The target was YuzD, a putative disulfide oxidoreductase from Bacillales, possibly a single domain of it: MIVIKVYGAEKKCPSCVNLPSSRETAEWLEAAIQRKYPEDTPEVEHIDIEDRSSGKDPVAEKVRQEEYFYPLVTVNGTVVAEGNPRLKVIYKEIDKTKEYRSDTTAK

The starting binder was a 117-residue nanobody: QVQLAESGGGLVQPGGSLRLSCSASGGRFNFQYEGWYRQAPGKQRELVASITMMFDEKTNYADSVKGRFTISRDNVEKRVYLEMNNLKPEDTAVYYCNAVRSRGEYWGQGTQVTVSS

Here is the predicted structure of the unmutated complex.
């Protein structure tokens, strides 16, 4: 299973009210991923860095400590995008991960 | 901290062109939102053009500038541009660069654009 995590928090500046929330960002990415990978579709998970449930996630802690800018995207724990994520980079990491699994997957 | 600086303003005749530039210094160039706003005397600051850097680039324009203005971004030079064509007297304003990253919001000092004969 490939798991993509989108980390972020609610934005609270005047210019930020027009930006998608981190949840909307994750939903948009999930739709794009489903379209690109209709079979063996990677799972997309939204992580709110302000939510208590994220406290066990070491990446969420780094974002809270401002070691990374959000939105932050990981593919199976590998950081692939920070601040202004790009689909091409995310797709490249997904494809790389599927390649590593190809010899163990029955089709 | 990141600092934004605008350049490229000036006096131009109606129908003319200008290219505004916004440089970012003092940090990484990974803003999720970059925009140009303007404020004419006695008016509220208004959005002119924006670019959202969320997965793919998405541009947005005020109706009054569609087809005449173009926002673009240069990752190598760490700049955002506003190309302004077919300028009109009503485009006269102070133009401000804006950028957003995580919870941070950054503004430049502004550059004057004057469209007059």
């Amino acid at each position: 299973m490939i798991v993509i995590k989108v980390y972020g928090a609610e934005k609270k500046c005047p210019s930020c009210v027009n930006l998608p929330s981190s949840r909307e960002t994750a939903e948009w990415l999930e739709a794009a991923i489903q379209r690109k990978y209709p079979e063996d579709t990677p799972e997309v998970e939204h992580i709110d860095i302000e939510d208590r449930s994220s406290g066990k996630d070491p990446v969420a802690e780094k974002v809270r400590q401002e070691e990374y800018f959000y939105p932050l995207v990981t593919v199976n724990g590998t950081v692939v995008a920070e601040g202004n994520p790009r689909l091409k980079v995310i797709y490249k990491e997904i494809d790389k991960t599927k390649e590593y699994r190809s010899d163990t997957t029955a089709k | 901290q990141v600092q934004l600086a605008e350049s490229g303003g000036g006096l131009v005749q109606p129908g003319g062109s200008l290219r505004l530039s916004c440089s970012a210094s003092g940090g990484r160039f990974n803003f999720q939102y970059e925009g140009w706003y303007r404020q004419a005397p006695g008016k509220q600051r208004e959005l002119v053009a924006s670019i959202t850097m969320m997965f793919d680039e998405k541009t947005n324009y005020a109706d009054s500038v569609k087809g005449r203005f173009t926002i673009s971004r240069d990752n190598v030079e760490k700049r955002v541009y506003l190309e302004m064509n077919n300028l009109k007297p009503e485009d006269t304003a102070v133009y401000y660069c804006n950028a957003v990253r995580s919870r941070g919001e950054y503004w430049g000092q502004g550059t004057q654009v004057t469209v007059s004969s």

The site consisted mostly of target loops, spanning K11 to P20, E66 to P71 and G83 to R86, along with the strand residue E82 and a largely hydrophobic patch formed by T25, W28, L29, P85, L87 and I90. The binder's CDR2 reached that patch, CDR1 touched L19 and E82, and CDR3 lay near C13, S15, F69 and Y70. Numbering is sequential along each chain and follows no antibody scheme. Every structure, gain, loss and neutral result here was estimated by computation, not measured.

## Candidate 1

Y33->L with E57->L was predicted to be harmful. The binder's Y33 in CDR1 had rested against the target's L19, while E57 in CDR2 had no consistent partner. The mutant could not be placed reliably on the target. Losing the aromatic ring may have mattered, but the two mutations cannot be separated.

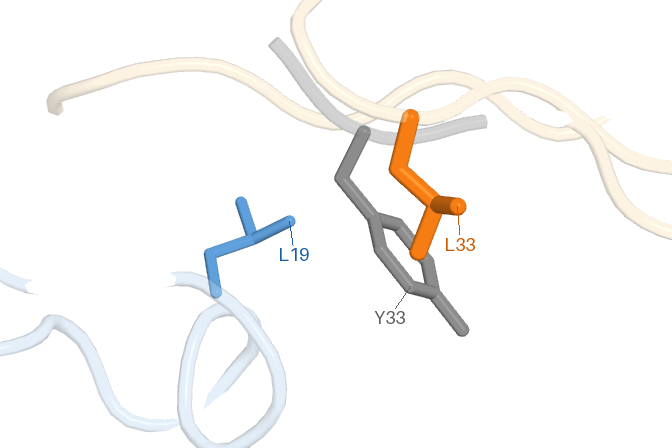
Y33->L beside the target's L19, with the old side chain gray, the new one orange and target residues blue. Each close-up shows one of several predicted models, with close polar atoms joined by dashes; only those that persist from model to model count as bonds in the text.

## Candidate 2

Q32->V and F55->H brought a large predicted loss. The binder's Q32 had touched the target's L19. Binder F55 had filled the hydrophobic patch, its backbone hydrogen-bonded to those of target P85 and L87. No dependable complex emerged, perhaps because histidine is too polar for that patch.

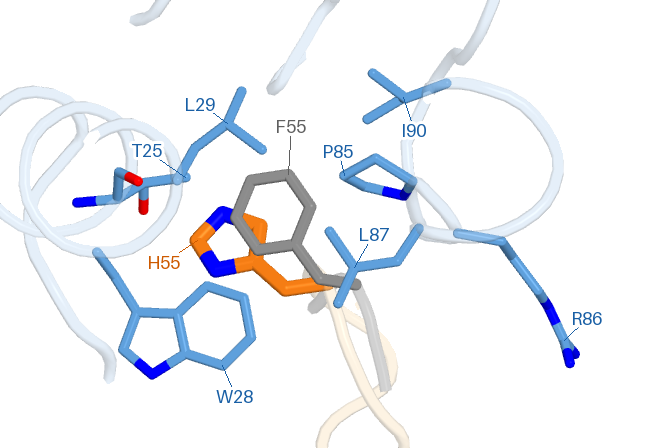
F55->H, overlaid on the earlier design's pose, with target W28, L29, P85 and L87.

## Candidate 3

Combining S102->M and E105->H in CDR3 was predicted to be very harmful. The binder's S102 had hydrogen-bonded to the backbone of target Y70, and binder E105 had touched target C13 and bonded to S15. Methionine lacks serine's hydroxyl and histidine lacks glutamate's negative charge, so either could explain why the binding mode became uncertain.

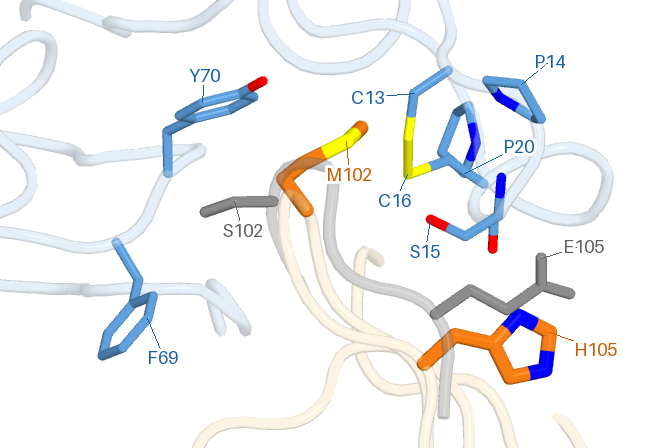
S102->M and E105->H near target C13, S15 and Y70.

## Candidate 4

F29->M plus S102->E gave a steep predicted loss, with no trustworthy placement. The binder's F29 had only grazed the target's N84, making position 102 the likelier cause. Glutamate is longer than serine and, when charged, cannot donate a hydrogen bond as a hydroxyl can.

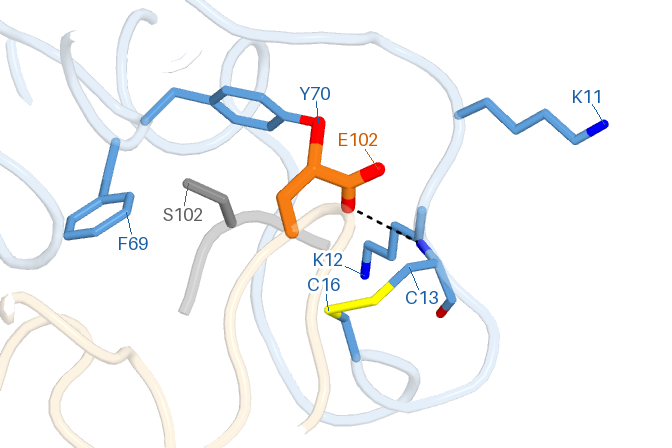
S102->E near target K11, F69 and Y70.

## Candidate 5

F31->Q with Q32->P was predicted to be severely harmful. The binder's F31 had brushed the target's N84, and its neighbor Q32 had contacted target L19. Proline restricts the backbone and removes its amide hydrogen, which may have distorted CDR1, though the model was too uncertain to show this.

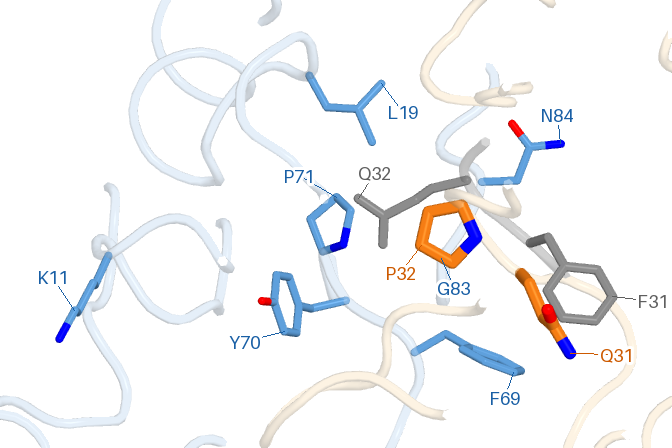
Q32->P and F31->Q near target L19, Y70 and N84.

## Candidate 6

For D56->E and R103->Q, the predicted loss was large. The binder's D56 had sat at the edge of target W28 and L87, while binder R103 formed a salt bridge with target E50. No reliable arrangement remained. Removing a positive charge near acidic target residues is a plausible cause.

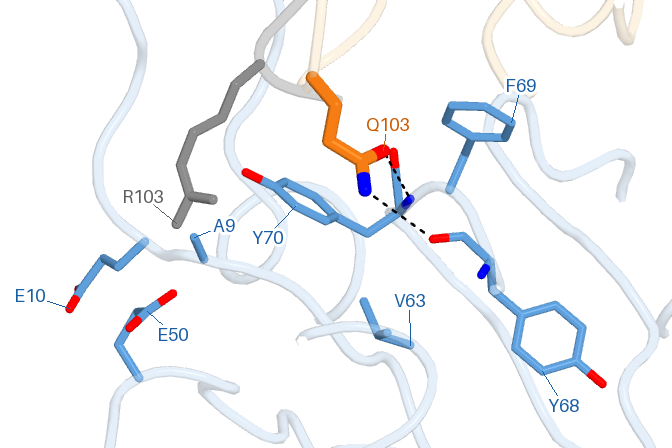
R103->Q near target E50, Y68 and F69.

## Candidate 7

F29->G together with T52->Y was predicted to be harmful. Glycine gave up the binder's faint contact with target N84. At binder position 52 in CDR2, threonine had skimmed target L19, whereas tyrosine pressed against P20. The binder's M54 also lost contact with target P71, suggesting that the bulky ring shifted the loop.

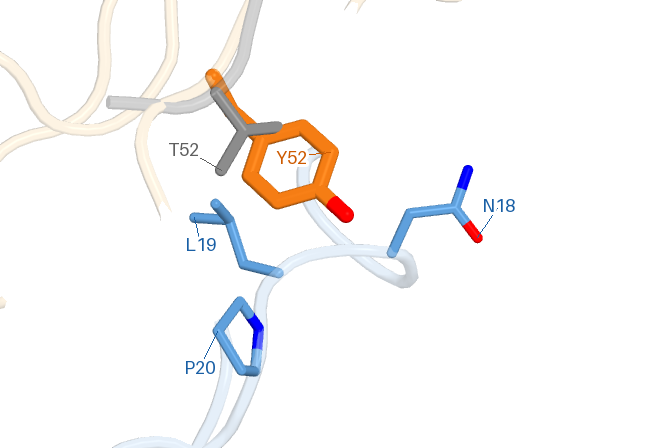
T52->Y beside target N18, L19 and P20.

## Candidate 8

R28->M and F31->E produced a large predicted loss and left the binder's position unresolved. Methionine could not keep the salt bridge between binder R28 and target E82. Glutamate replaced a ring that had lightly touched target N84, and its charge may have been unwelcome so near E82.

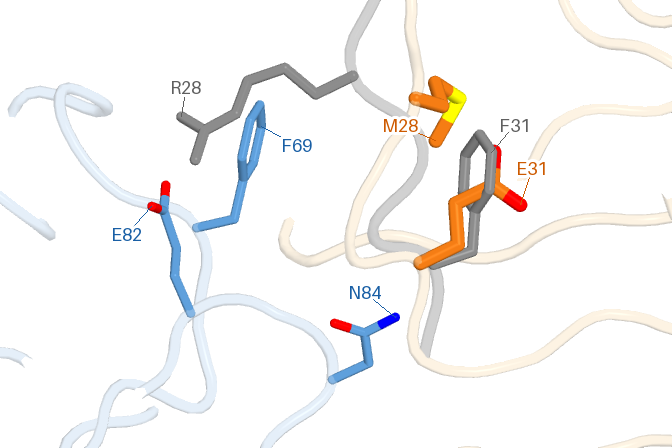
R28->M and F31->E, overlaid on the earlier design's pose, with target F69, E82 and N84.

## Candidate 9

T52->I with F55->L was predicted to be helpful, and this became the best design so far. The binder's L55 no longer reached target I90 but kept the rest of the patch and the backbone bonds to P85 and L87. Binder I52 traded a light touch on target L19 for light touches on N18 and P20, and binder R103 switched its salt bridge from target E50 to E66. Leucine may fit the patch more comfortably, but neither mutation was tested alone.

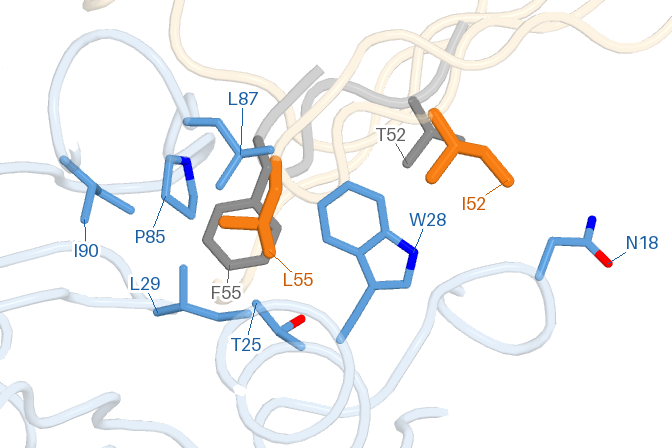
F55->L and T52->I with target N18, W28, L29, L87 and I90.

## Candidate 10

L55->Y and R101->W were predicted to be very harmful. The binder's L55 had occupied the hydrophobic patch, and R101 in CDR3 had leaned on the target's F69. The new complex was unreliable. Since phenylalanine had been accommodated at 55, tyrosine's extra hydroxyl is a suspect, as is tryptophan's bulk at 101.

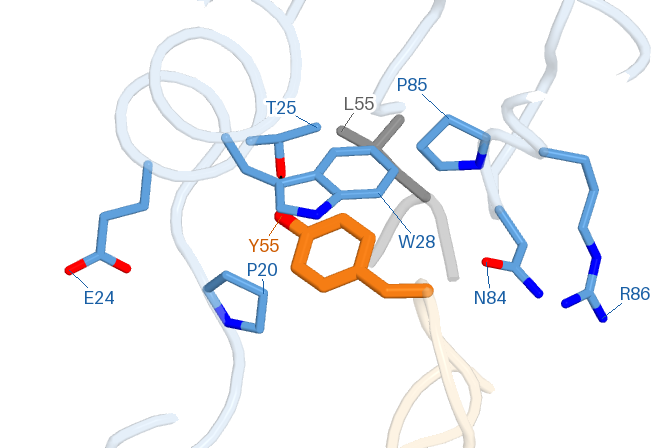
L55->Y near target T25, W28 and P85.

## Candidate 11

L55->I plus R101->K also meant a large predicted loss, with no credible pose. Both were conservative mutations, at the binder's contacts with the hydrophobic patch and target F69. Isoleucine branches closer to the backbone than leucine, which might disturb the bonds to target P85 and L87, though lysine's share is unknown.

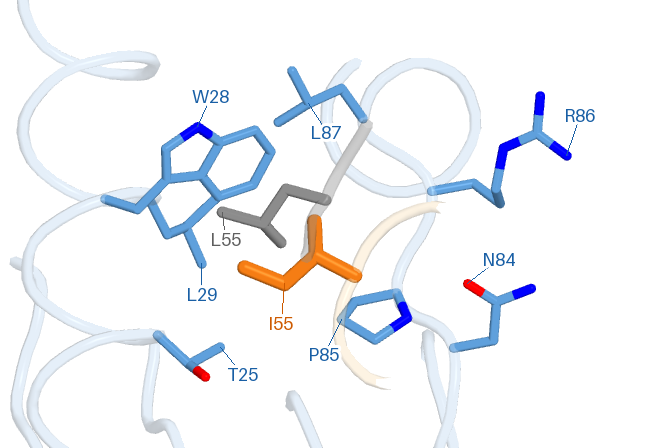
L55->I near target W28, P85 and L87.

## Candidate 12

Pairing L55->R with S102->A was predicted to be strongly harmful. Arginine put a charge where leucine had met the target's hydrophobic patch, and alanine removed the hydroxyl that probably bonded to target Y70. Either could account for the lack of a well-defined complex.

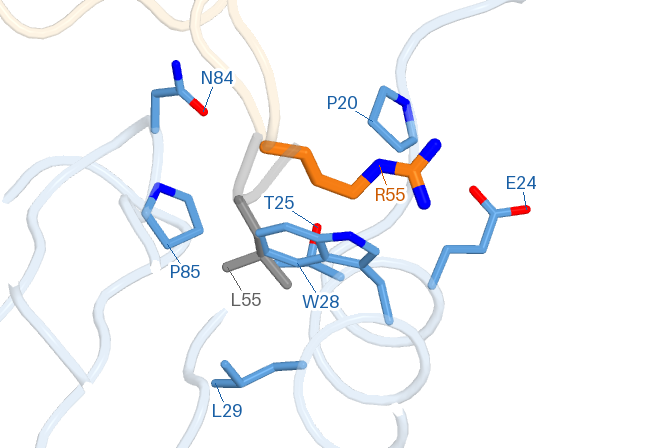
L55->R near target E24, W28 and L29.

## Candidate 13

N30->I with E105->Y was predicted to be harmless but no better, and neither was kept. The binder's I30 gave up a hydrogen bond to the backbone of target E82 and instead lay against F69, E82 and G83. At binder position 105, tyrosine contacted target C13, where glutamate had by then only brushed S15. The added packing may have offset the lost bond.

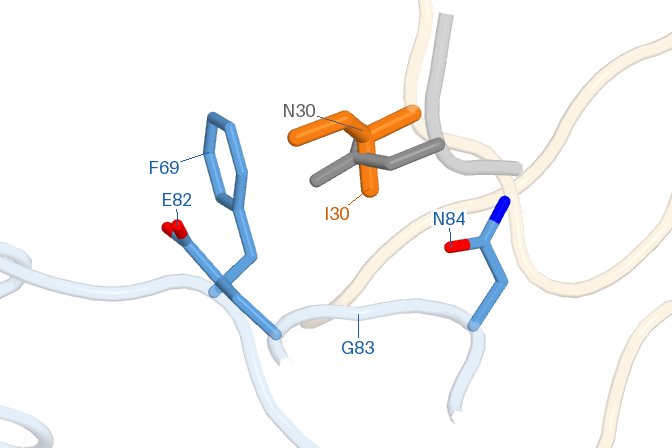
N30->I beside target F69, E82 and G83.

## Candidate 14

Y33->Q and E105->D made essentially no predicted difference and were not carried forward. The binder's Q33 kept the contact with target L19 and added a hydrogen bond to the backbone of S15. Binder D105 turned a faint touch on target S15 into a hydrogen bond and also met C13. The contacts do not explain why no gain followed.

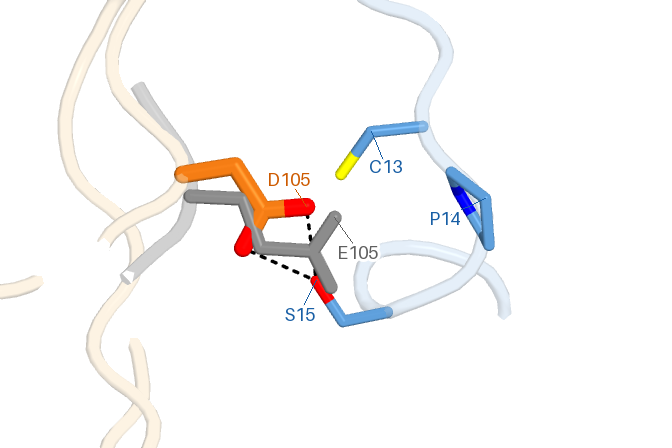
E105->D beside target C13, P14 and S15.

## Candidate 15

M53->W with R101->N yielded a predicted gain and became the best design so far. The binder's W53 kept methionine's contacts with target N84 and R86 and added a hydrogen bond to the N84 backbone. Binder N101 still touched target F69, now joined there by binder R28 and N30, so the shorter side chain may have made room. The binder's R73 also no longer lay close to the like-charged target R86.

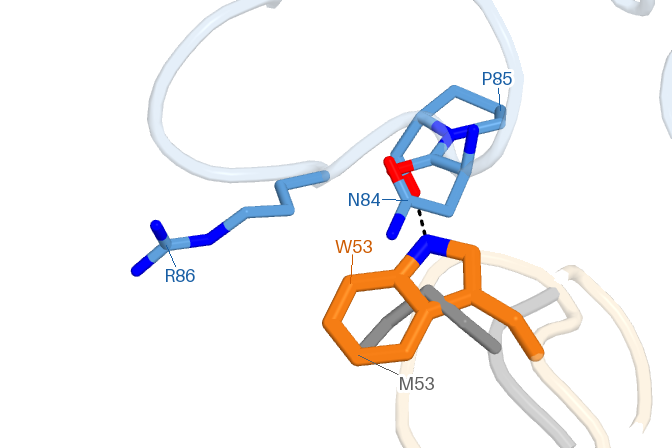
M53->W beside target N84, P85 and R86.

## Candidate 16

W53->M and E105->Y were predicted to be helpful, giving a new best design so far. Back at methionine, binder position 53 lost its hydrogen bond and only skimmed target N84 and P85. Binder Y105 exchanged a bond to target S15 for packing against K11, C13 and P14 and a bond to the K12 backbone. The binder's Q32, N98 and S102 gained hydrogen bonds to target Y70, S15 and K11, respectively. Tyrosine plausibly helped seat CDR3, although candidate 13 suggests that any benefit depends on the accompanying residues.

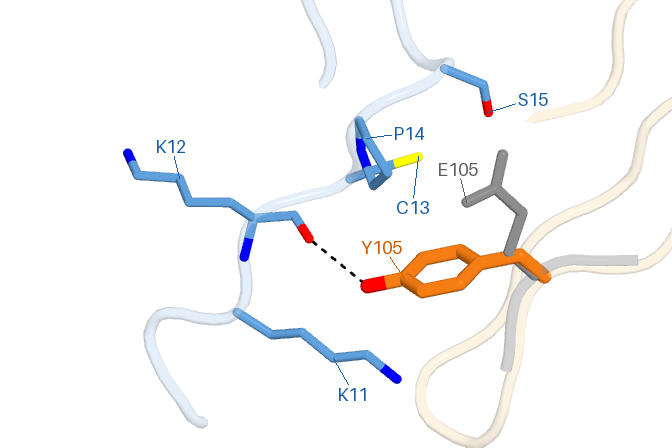
E105->Y beside the target loop from K11 to S15.

## Candidate 17

M53->V with S102->V led to a large predicted loss. The binder's V53 made fuller contact with target N84 and reached R86. Binder V102 lay against target F69 and Y70 but lost serine's hydrogen bonds to K11 and Y70, and binder Y33 lost its hold on target C16, V17 and L19. Nonpolar contact apparently could not replace the polar anchor.

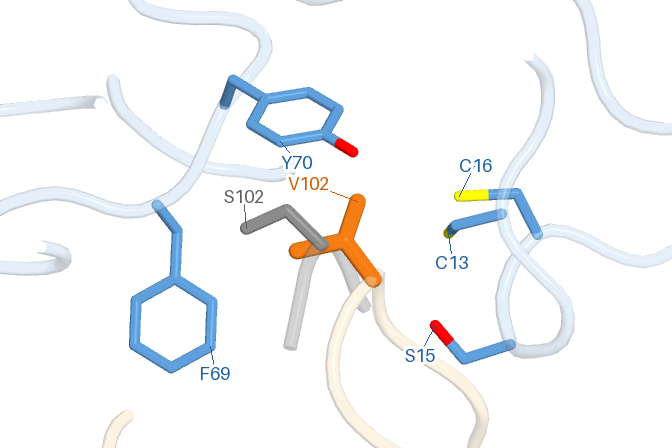
S102->V near target C16, F69 and Y70.

## The overall best design

Candidate 16 was the best overall, carrying T52->I, F55->L, R101->N and E105->Y. It showed a large predicted gain over the start, with a confidently modelled interface.

Its sequence was: QVQLAESGGGLVQPGGSLRLSCSASGGRFNFQYEGWYRQAPGKQRELVASIIMMLDEKTNYADSVKGRFTISRDNVEKRVYLEMNNLKPEDTAVYYCNAVNSRGYYWGQGTQVTVSS

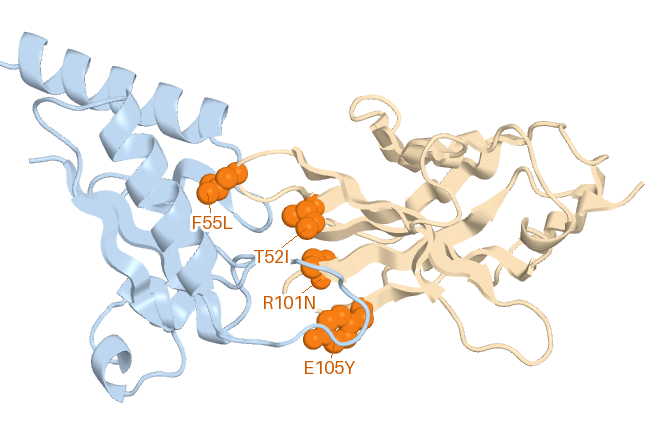
The final complex, with the target pale blue, the binder pale orange and side chains that differ from the start as orange spheres.

## What this target wants

Because mutations came in pairs, these preferences are inferences. The predictions favored a hydrophobic residue at binder position 55, preferably leucine, against target T25, W28, L29, P85 and L87, with its backbone bonds intact. Candidates with histidine, tyrosine, isoleucine or arginine there all suffered large predicted losses. Beside it, binder I52 and M54 supplied nonpolar contact around target P20.

In CDR3, the predictions favored serine at 102, small and able to hydrogen-bond to the backbone of target Y70; every candidate replacing it fared far worse. They also favored asparagine at 101 against target F69, together with tyrosine at 105 along target K11 to P14. Binder R103 looked worth keeping, although its partners shifted.

In CDR1, the favored arrangement kept R28 paired with target E82, Q32 bonded to the target backbone, and tyrosine at 33 against target L19, where glutamine also appeared acceptable. The predictions argued against charge or polarity in the hydrophobic patch, a bulky ring at binder position 52, proline at 32, and trading the hydroxyl at 102 for extra packing.